Mutating a minibinder against an ArsR family regulator

The target is a bacterial ArsR family transcriptional regulator: MTLNALFHALGDPTRREILRLLREGDLTAGEIAGRFPLARSTLSGHFNVLKAANLILSERRRTTIVYSLNVSALEEAMAAAMDLFKVGQAETGERNGADDPASSANGEGQR

The starting minibinder is: DDDIDDEDLDRLFAPFLDYVEEAASDDDFDFGDIIDYLRNDLGLSPRTVILFILMYLGYILSDLYDILFGKYYNQ

Structure prediction before any mutation:
């Protein structure tokens, strides 16, 4: 999962709250809609983004659609975020002040 | 310059979060717009831009962790 896909799917707090609700159990579209002060078309957009990112699953049951959390996909998204986080930490130089690149030249007057 | 202190970080990160959340609600999200916001609107150095992206990844990671496992930790 890319940074663009991660930020798009998970950057919206409504989408993160939908995922949180589904962690507690499967919900119909109507049950989710009752939890948010949003138009149904706006919520449908959120469902479409989450489905496209494979973070939720939909299943027709009788006359309704039931949404469920794709736990393994969410775990994969978390792993991807961790990988990007580790790469980015190495690039920011948050370990500056260690003995590595500058310590033998900086501040000590040795070079 | 390259470094930002903790007080400036806290002050700027909240508007950054608001910006990402608004941008992510758009159908046509582009990560490059996040970079442009940090560089041009907030005036951050390239190093501080990377720091903000990392903080946001940590923020998302923390929220994902809570979604996946928070129920178990609270019990």
């Amino acid at each position: 999962m890319t940074l663009n896909a991660l930020f798009h799917a998970l950057g919206d707090p409504t989408r993160r709250e939908i995922l949180r609700l589904l962690r507690e159990g499967d919900l119909t579209a109507g049950e989710i809609a009752g939890r948010f002060p949003l138009a149904r078309s706006t919520l449908s957009g959120h469902f479409n983004v989450l489905k496209a990112a494979n973070l939720i699953l939909s299943e027709r049951r009788r006359t309704t659609i039931v949404y469920s959390l794709n736990v393994s996909a969410l775990e994969e998204a978390m792993a991807a975020a961790m990988d990007l986080f580790k790469v980015g930490q190495a690039e920011t130089g948050e370990r500056n002040g260690a003995d590595d690149p500058a310590s033998s030249a900086n501040g000590e007057g040795q070079r | 310059d390259d470094d930002i202190d903790d007080e400036d970080l806290d002050r700027l990160f909240a508007p950054f979060l608001d910006y990402v959340e608004e941008a992510a609600s758009d159908d046509d999200f582009d990560f490059g717009d996040i970079i442009d916001y940090l560089r041009n609107d907030l005036g951050l150095s390239p190093r501080t831009v990377i720091l903000f992206i990392l903080m946001y990844l940590g923020y998302i990671l923390s929220d994902l962790y809570d979604i996946l496992f928070g129920k178990y930790y609270n019990q």

All structures here are predicted, and every verdict on binding is computed from them rather than measured.

Problem: What does p.Asp30Ser/p.Leu57Ile/p.Leu61Ile do to the starting binder?

Solution: It is predicted to strengthen binding and becomes the parent sequence. In binder helix 3, Ile57 trades target Leu84 for Leu6 and Ala81, while Ile61 trades target Met78 for Phe85. Isoleucine branches nearer the backbone and may fit this hydrophobic surface better, though the loop mutation at 30 could contribute.

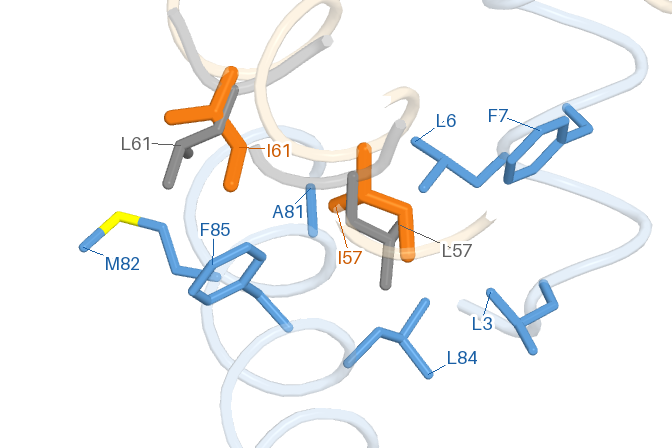
Mutations p.Leu57Ile/p.Leu61Ile near target Leu6, Phe7, Ala81 and Phe85, with old side chains gray, new ones orange and target residues blue. Throughout, dashed lines are the polar contacts of just the one model drawn; the discussion ignores those that don't recur across predictions.

Problem: How does p.Ile34Met/p.Arg47His/p.Leu68Gln compare with this parent?

Solution: Predicted binding is about unchanged, so the parent stays. Binder Met34 still lies against target Phe7, but His47 drops a hydrogen bond to target Thr92. Polar Gln68 gives up leucine's contacts with target Arg23, Leu74, Glu75 and Met78. The binder shifts, and new contacts, including a hydrogen bond from its Ser25 to target Asp12, may compensate.

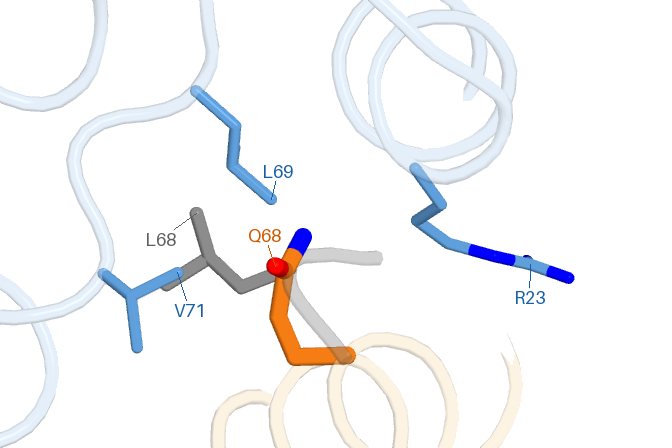
Mutation p.Leu68Gln near target Arg23, Leu69 and Val71, with the old binder overlaid on the new pose.

Problem: What follows from p.Gly32Gln/p.Ile50Arg/p.Tyr65His?

Solution: Binding is predicted to strengthen, and all three mutations carry forward. The contacts do not explain why: binder Gln32 has no lasting partner, Arg50 only grazes target Glu91 and Thr92, and His65 loosens the contact with target Met78. Replacing flexible glycine may steady helix 2.

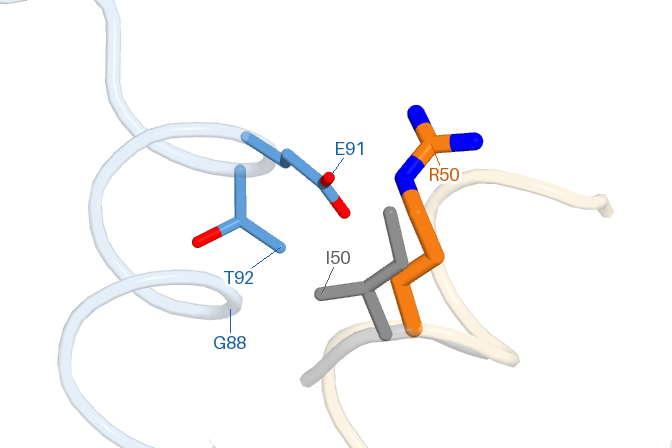
Mutation p.Ile50Arg beside target Gly88, Glu91 and Thr92.

Problem: What would you expect of p.Thr48Ile/p.Ile60Thr, both in helix 3?

Solution: The pair is predicted to weaken binding and is dropped. Binder residue 48 stays off the interface. The smaller, more polar Thr60 leaves target Leu6 and Leu10 for Phe7, and binder Val20 loses that phenylalanine. Either mutation could be responsible.

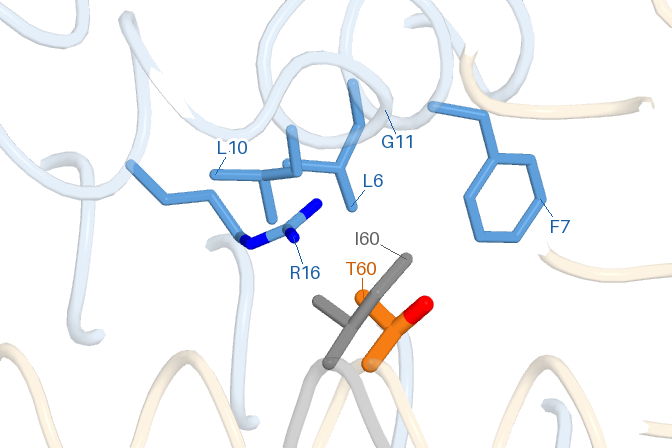
Mutation p.Ile60Thr among target Leu6, Phe7 and Leu10.

Problem: Where does p.Glu21Arg/p.Phe29Met/p.Asp66Tyr lead?

Solution: Predicted binding weakens greatly, and the parent stands. In the binder's first loop, Phe29 rests against target Asn4, Phe7 and His8, whereas methionine only brushes His8. Binder Arg21 loses target Pro13, and uncharged Tyr66 still meets target Arg20 but without the salt bridge. Losing the broad aromatic ring is one plausible cause among several.

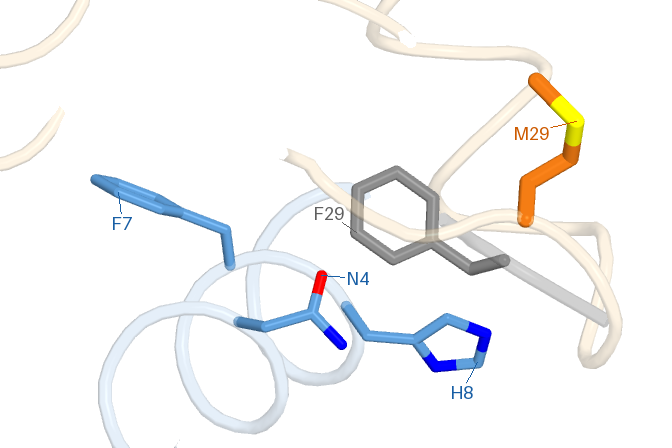
Mutation p.Phe29Met beside target Asn4, Phe7 and His8.

Problem: And what of p.Ile34Ala/p.Ile60Thr?

Solution: This variant is predicted to strengthen binding and becomes the parent sequence. In helix 2, short Ala34 no longer reaches target Phe7, while Thr60 touches both that ring and target Leu6. Backbone hydrogen bonds to target Asn4 and His8 appear, but they also appear in the earlier Thr60 variant, so they cannot explain the difference. The partner mutation seems to matter, perhaps because alanine frees room around Phe7.

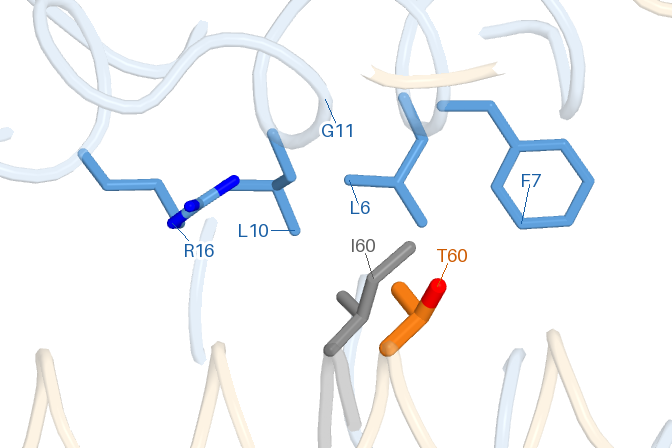
Mutation p.Ile60Thr with target Leu6, Phe7, Leu10 and Arg16.

Problem: How do the loop mutations p.Asp26Ser/p.Asp27Gly/p.Tyr72Pro/p.Tyr73Leu fare?

Solution: They are predicted to weaken binding sharply, and none is kept. Binder residue 26 loses its backbone hydrogen bond with target His8, and Pro72 lacks tyrosine's contact with target Arg20. Glycine may loosen the first loop while proline constrains the tail, but their effects cannot be separated.

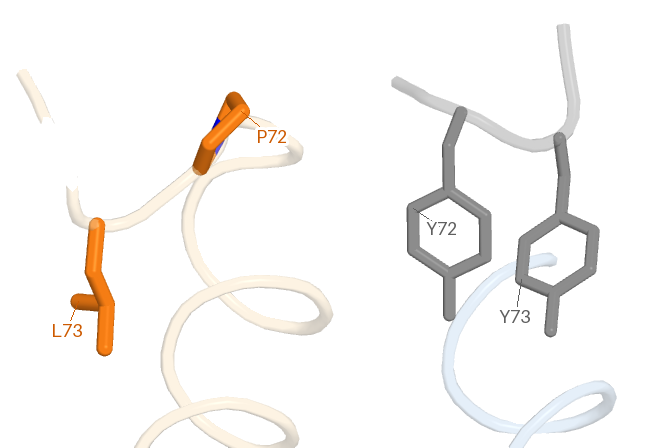
Mutations p.Tyr72Pro/p.Tyr73Leu, with the old binder overlaid on the new pose and no target residue near enough to draw.

Problem: What happens with p.Ser30His/p.Thr60Phe/p.Tyr73Gln?

Solution: A large weakening of binding is predicted, so the parent remains. Binder Phe60 adds target Leu10 and Ala81, His30 hydrogen-bonds to target Asn4, and residue 73 stays unengaged. Yet binder residues 24, 26 and 29 lose backbone hydrogen bonds with target His8 or Asn4. The bulky ring may push that loop out of place, outweighing the added contacts.

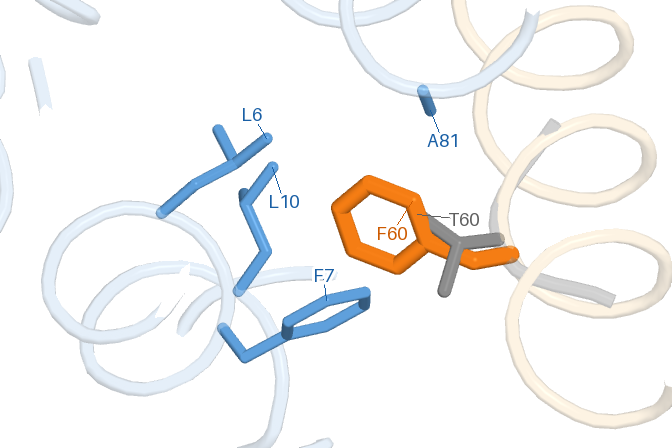
Mutation p.Thr60Phe among target Leu6, Phe7, Leu10 and Ala81, with the old binder overlaid on the new pose.

Problem: Which way does p.Tyr19His/p.Arg47Lys/p.Asp63Ser/p.Asp66Glu go?

Solution: The set is predicted to strengthen binding and joins the parent sequence. Binder residues 19 and 47 have no stable partner before or after. In helix 3, neutral Ser63 touches target Arg16 less than aspartate does, and the longer Glu66 just reaches the oppositely charged target Arg20. These faint contacts leave the gain unexplained.

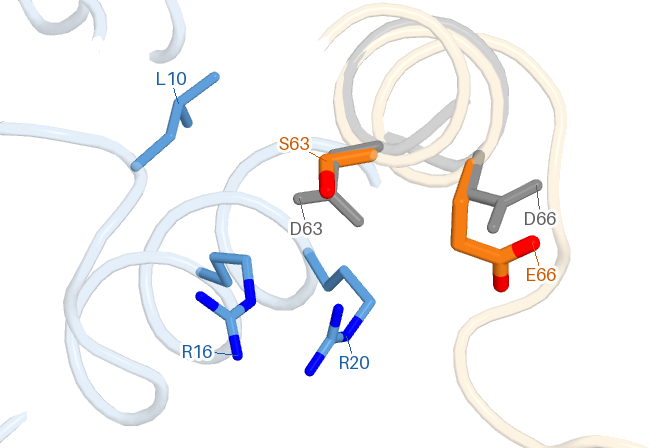
Mutations p.Asp63Ser/p.Asp66Glu near target Leu10, Arg16 and Arg20.

Problem: What is the effect of p.Asp26Gln/p.Tyr56Leu/p.Gly58Phe?

Solution: Binding is predicted to weaken greatly, and the variant is set aside. In helix 3, Leu56 keeps target Phe7 and Phe58 settles against target Phe85. However, binder residues 26 and 29 lose their backbone hydrogen bonds with target His8 and Asn4, respectively. Added hydrophobic bulk again seems a poor exchange for the loop's bonds.

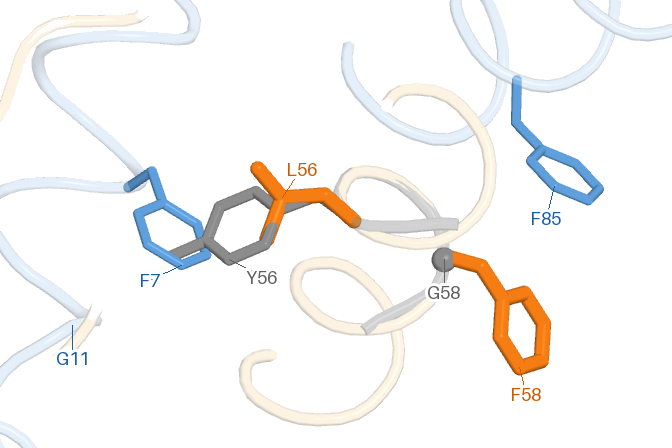
Mutations p.Tyr56Leu/p.Gly58Phe beside target Phe7, Gly11 and Phe85.

Problem: How would you judge p.Ala24Leu/p.Phe31Leu/p.Arg50Met?

Solution: It is predicted to weaken binding severely and is discarded. The variant cannot be placed reliably, so only the parent offers clues. There, Ala24 in helix 1 lies against target Gly11, with backbone hydrogen bonds to target His8 and Arg15, and Phe31 in helix 2 meets target Phe7. Leucine at 24 may be too large for so close an approach.

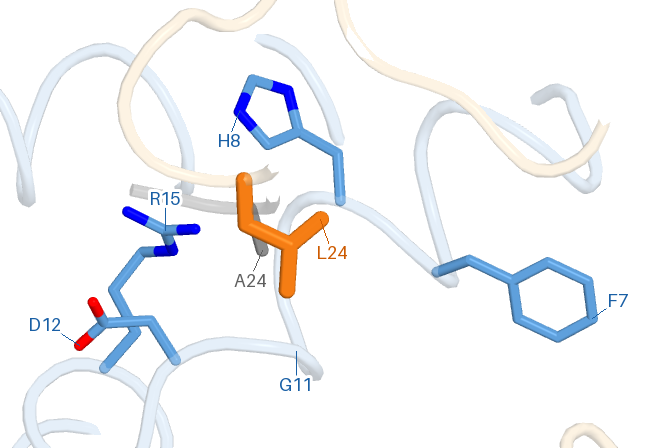
Mutation p.Ala24Leu, overlaid on the parent's pose near target His8, Gly11 and Arg15.

Problem: What about p.Ala24Thr/p.Phe31Ser?

Solution: Predicted binding again weakens greatly, leaving the parent in place. No trustworthy arrangement emerges. Branched threonine could crowd target Gly11, and small, polar serine cannot replace a ring against target Phe7, so either might account for the loss.

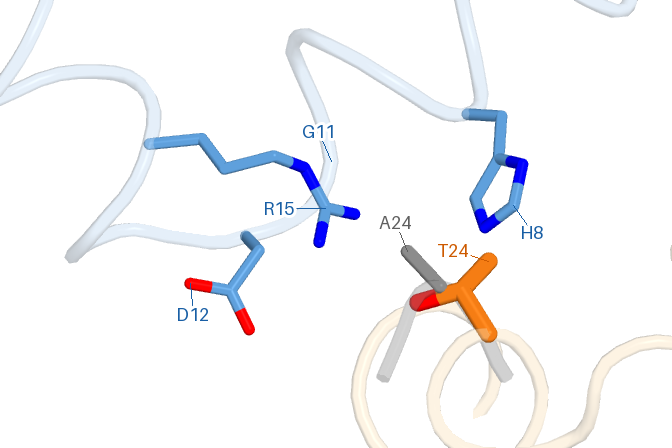
Mutation p.Ala24Thr, overlaid on the parent's pose near target His8, Gly11, Asp12 and Arg15.

Problem: What does p.Phe31Leu/p.Ile67Val/p.Tyr72Arg bring?

Solution: It is predicted to weaken binding by a wide margin and is not kept. Binder Leu31 retains target Asn4 and Phe7, and Val67 retains target Leu19 and Arg23 while adding Leu69 and Leu74. The binder's tail changes more. Its Tyr72 hydrogen-bonds to target Glu17 and lies along Arg20, Leu21 and Glu24, whereas Arg72 forms a salt bridge with Glu24 but sits near the positive Arg20. Repulsion and lost packing may outweigh that bridge.

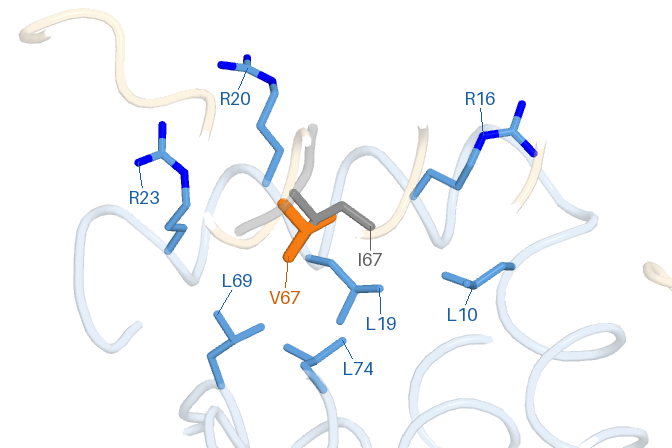
Mutation p.Ile67Val among target Leu19, Arg23, Leu69 and Leu74.

Problem: How does the parent respond to p.Glu21Phe/p.Arg50Tyr/p.Thr60Ile?

Solution: Much weaker binding is predicted, and the mutations are dropped. The new contacts are too uncertain to read. In the parent, Glu21 touches target Pro13, Thr60 touches target Leu6 and Phe7, and Arg50 is free. Earlier parents accommodate Ile60, which cautions against blaming it alone.

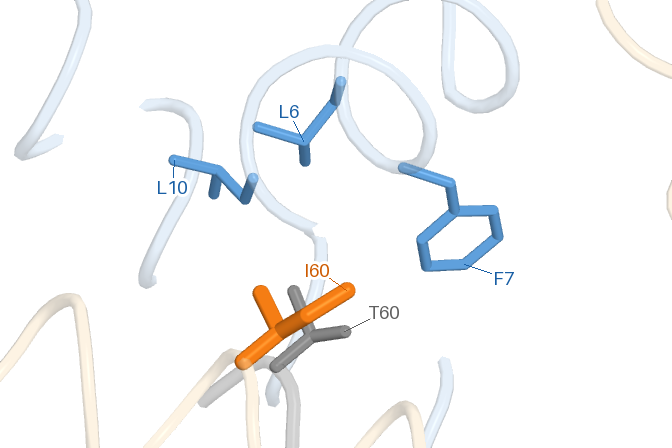
Mutation p.Thr60Ile near target Leu6, Phe7 and Leu10.

Problem: What comes of p.Ala24Glu/p.Leu54Thr/p.Tyr59Trp?

Solution: The combination is predicted to weaken binding greatly, so the parent holds. With no dependable placement, we can only infer causes. Binder Glu24 would bring bulk and charge near target Gly11 and Asp12, while Thr54 would shrink the hydrophobic surface facing target Phe85, Gly88 and Gln89. The parent's Tyr59 only skims target Arg16.

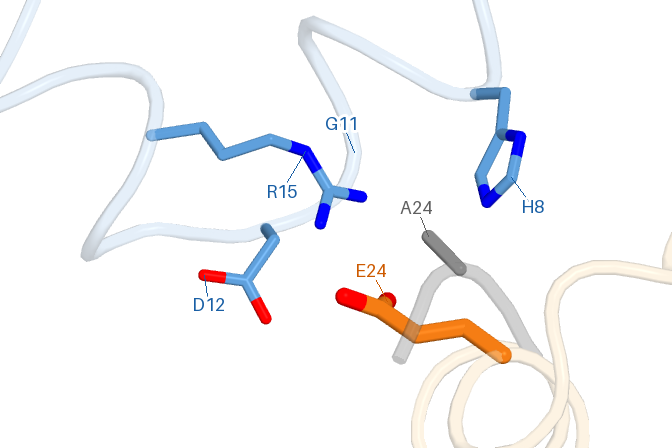
Mutation p.Ala24Glu, overlaid on the parent's pose near target Gly11, Asp12 and Arg15.

Problem: Where does p.Phe29Leu/p.Phe31Ser/p.Gly70Trp take us?

Solution: Binding is predicted to weaken sharply, and this variant is left behind, its position on the target unresolved. It removes two binder rings that meet target Phe7. Tryptophan may also distort the tail, where binder Gly70 makes a backbone hydrogen bond with target Arg23.

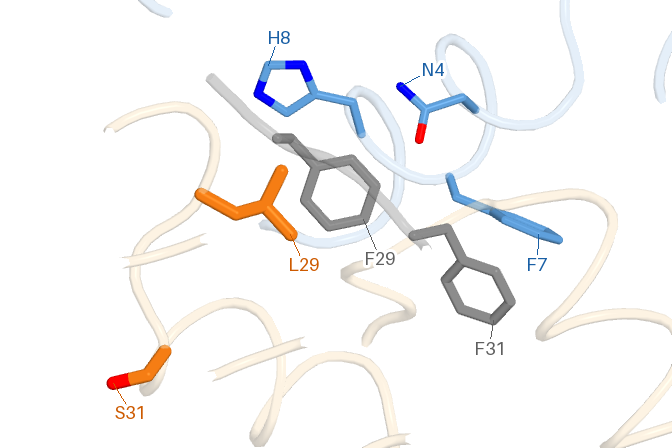
Mutations p.Phe29Leu/p.Phe31Ser, overlaid on the parent's pose near target Asn4, Phe7 and His8.

The best design is therefore the parent sequence completed by p.Tyr19His/p.Arg47Lys/p.Asp63Ser/p.Asp66Glu. Its interface is confidently modelled, and it is predicted to bind far more strongly than the start: DDDIDDEDLDRLFAPFLDHVEEAASDDDFSFQDAIDYLRNDLGLSPKTVRLFILMYIGYTISSLHEILFGKYYNQ

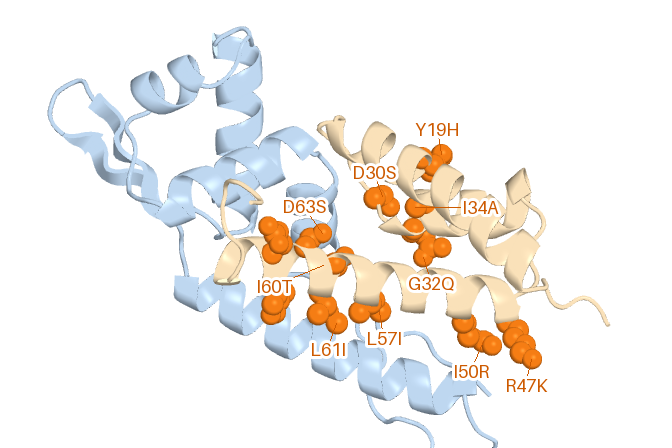
The final complex, with the target pale blue, the binder pale orange and side chains that differ from the start as orange spheres.

What, then, does this target want? The predictions favor aliphatic side chains along binder helix 3: Leu54, Ile57 and Ile61 around target Phe85, Leu64 and Leu68 around target Met78, and Ile67 against target Leu19. They favor the binder's aromatic Phe29, Phe31 and Tyr56 around target Phe7, a modest Thr60 when paired with Ala34, and Tyr72 across target Glu17 and Arg20. They also favor small Ala24 against target Gly11, followed by a loop that keeps its backbone hydrogen bonds with target Asn4 and His8.

They disfavor variants with larger residues at binder position 24, a bulky ring at 60, replacement of Asp26, or loss of the rings at 29, 31 or 72. Because every variant combines mutations, each of these preferences remains an inference.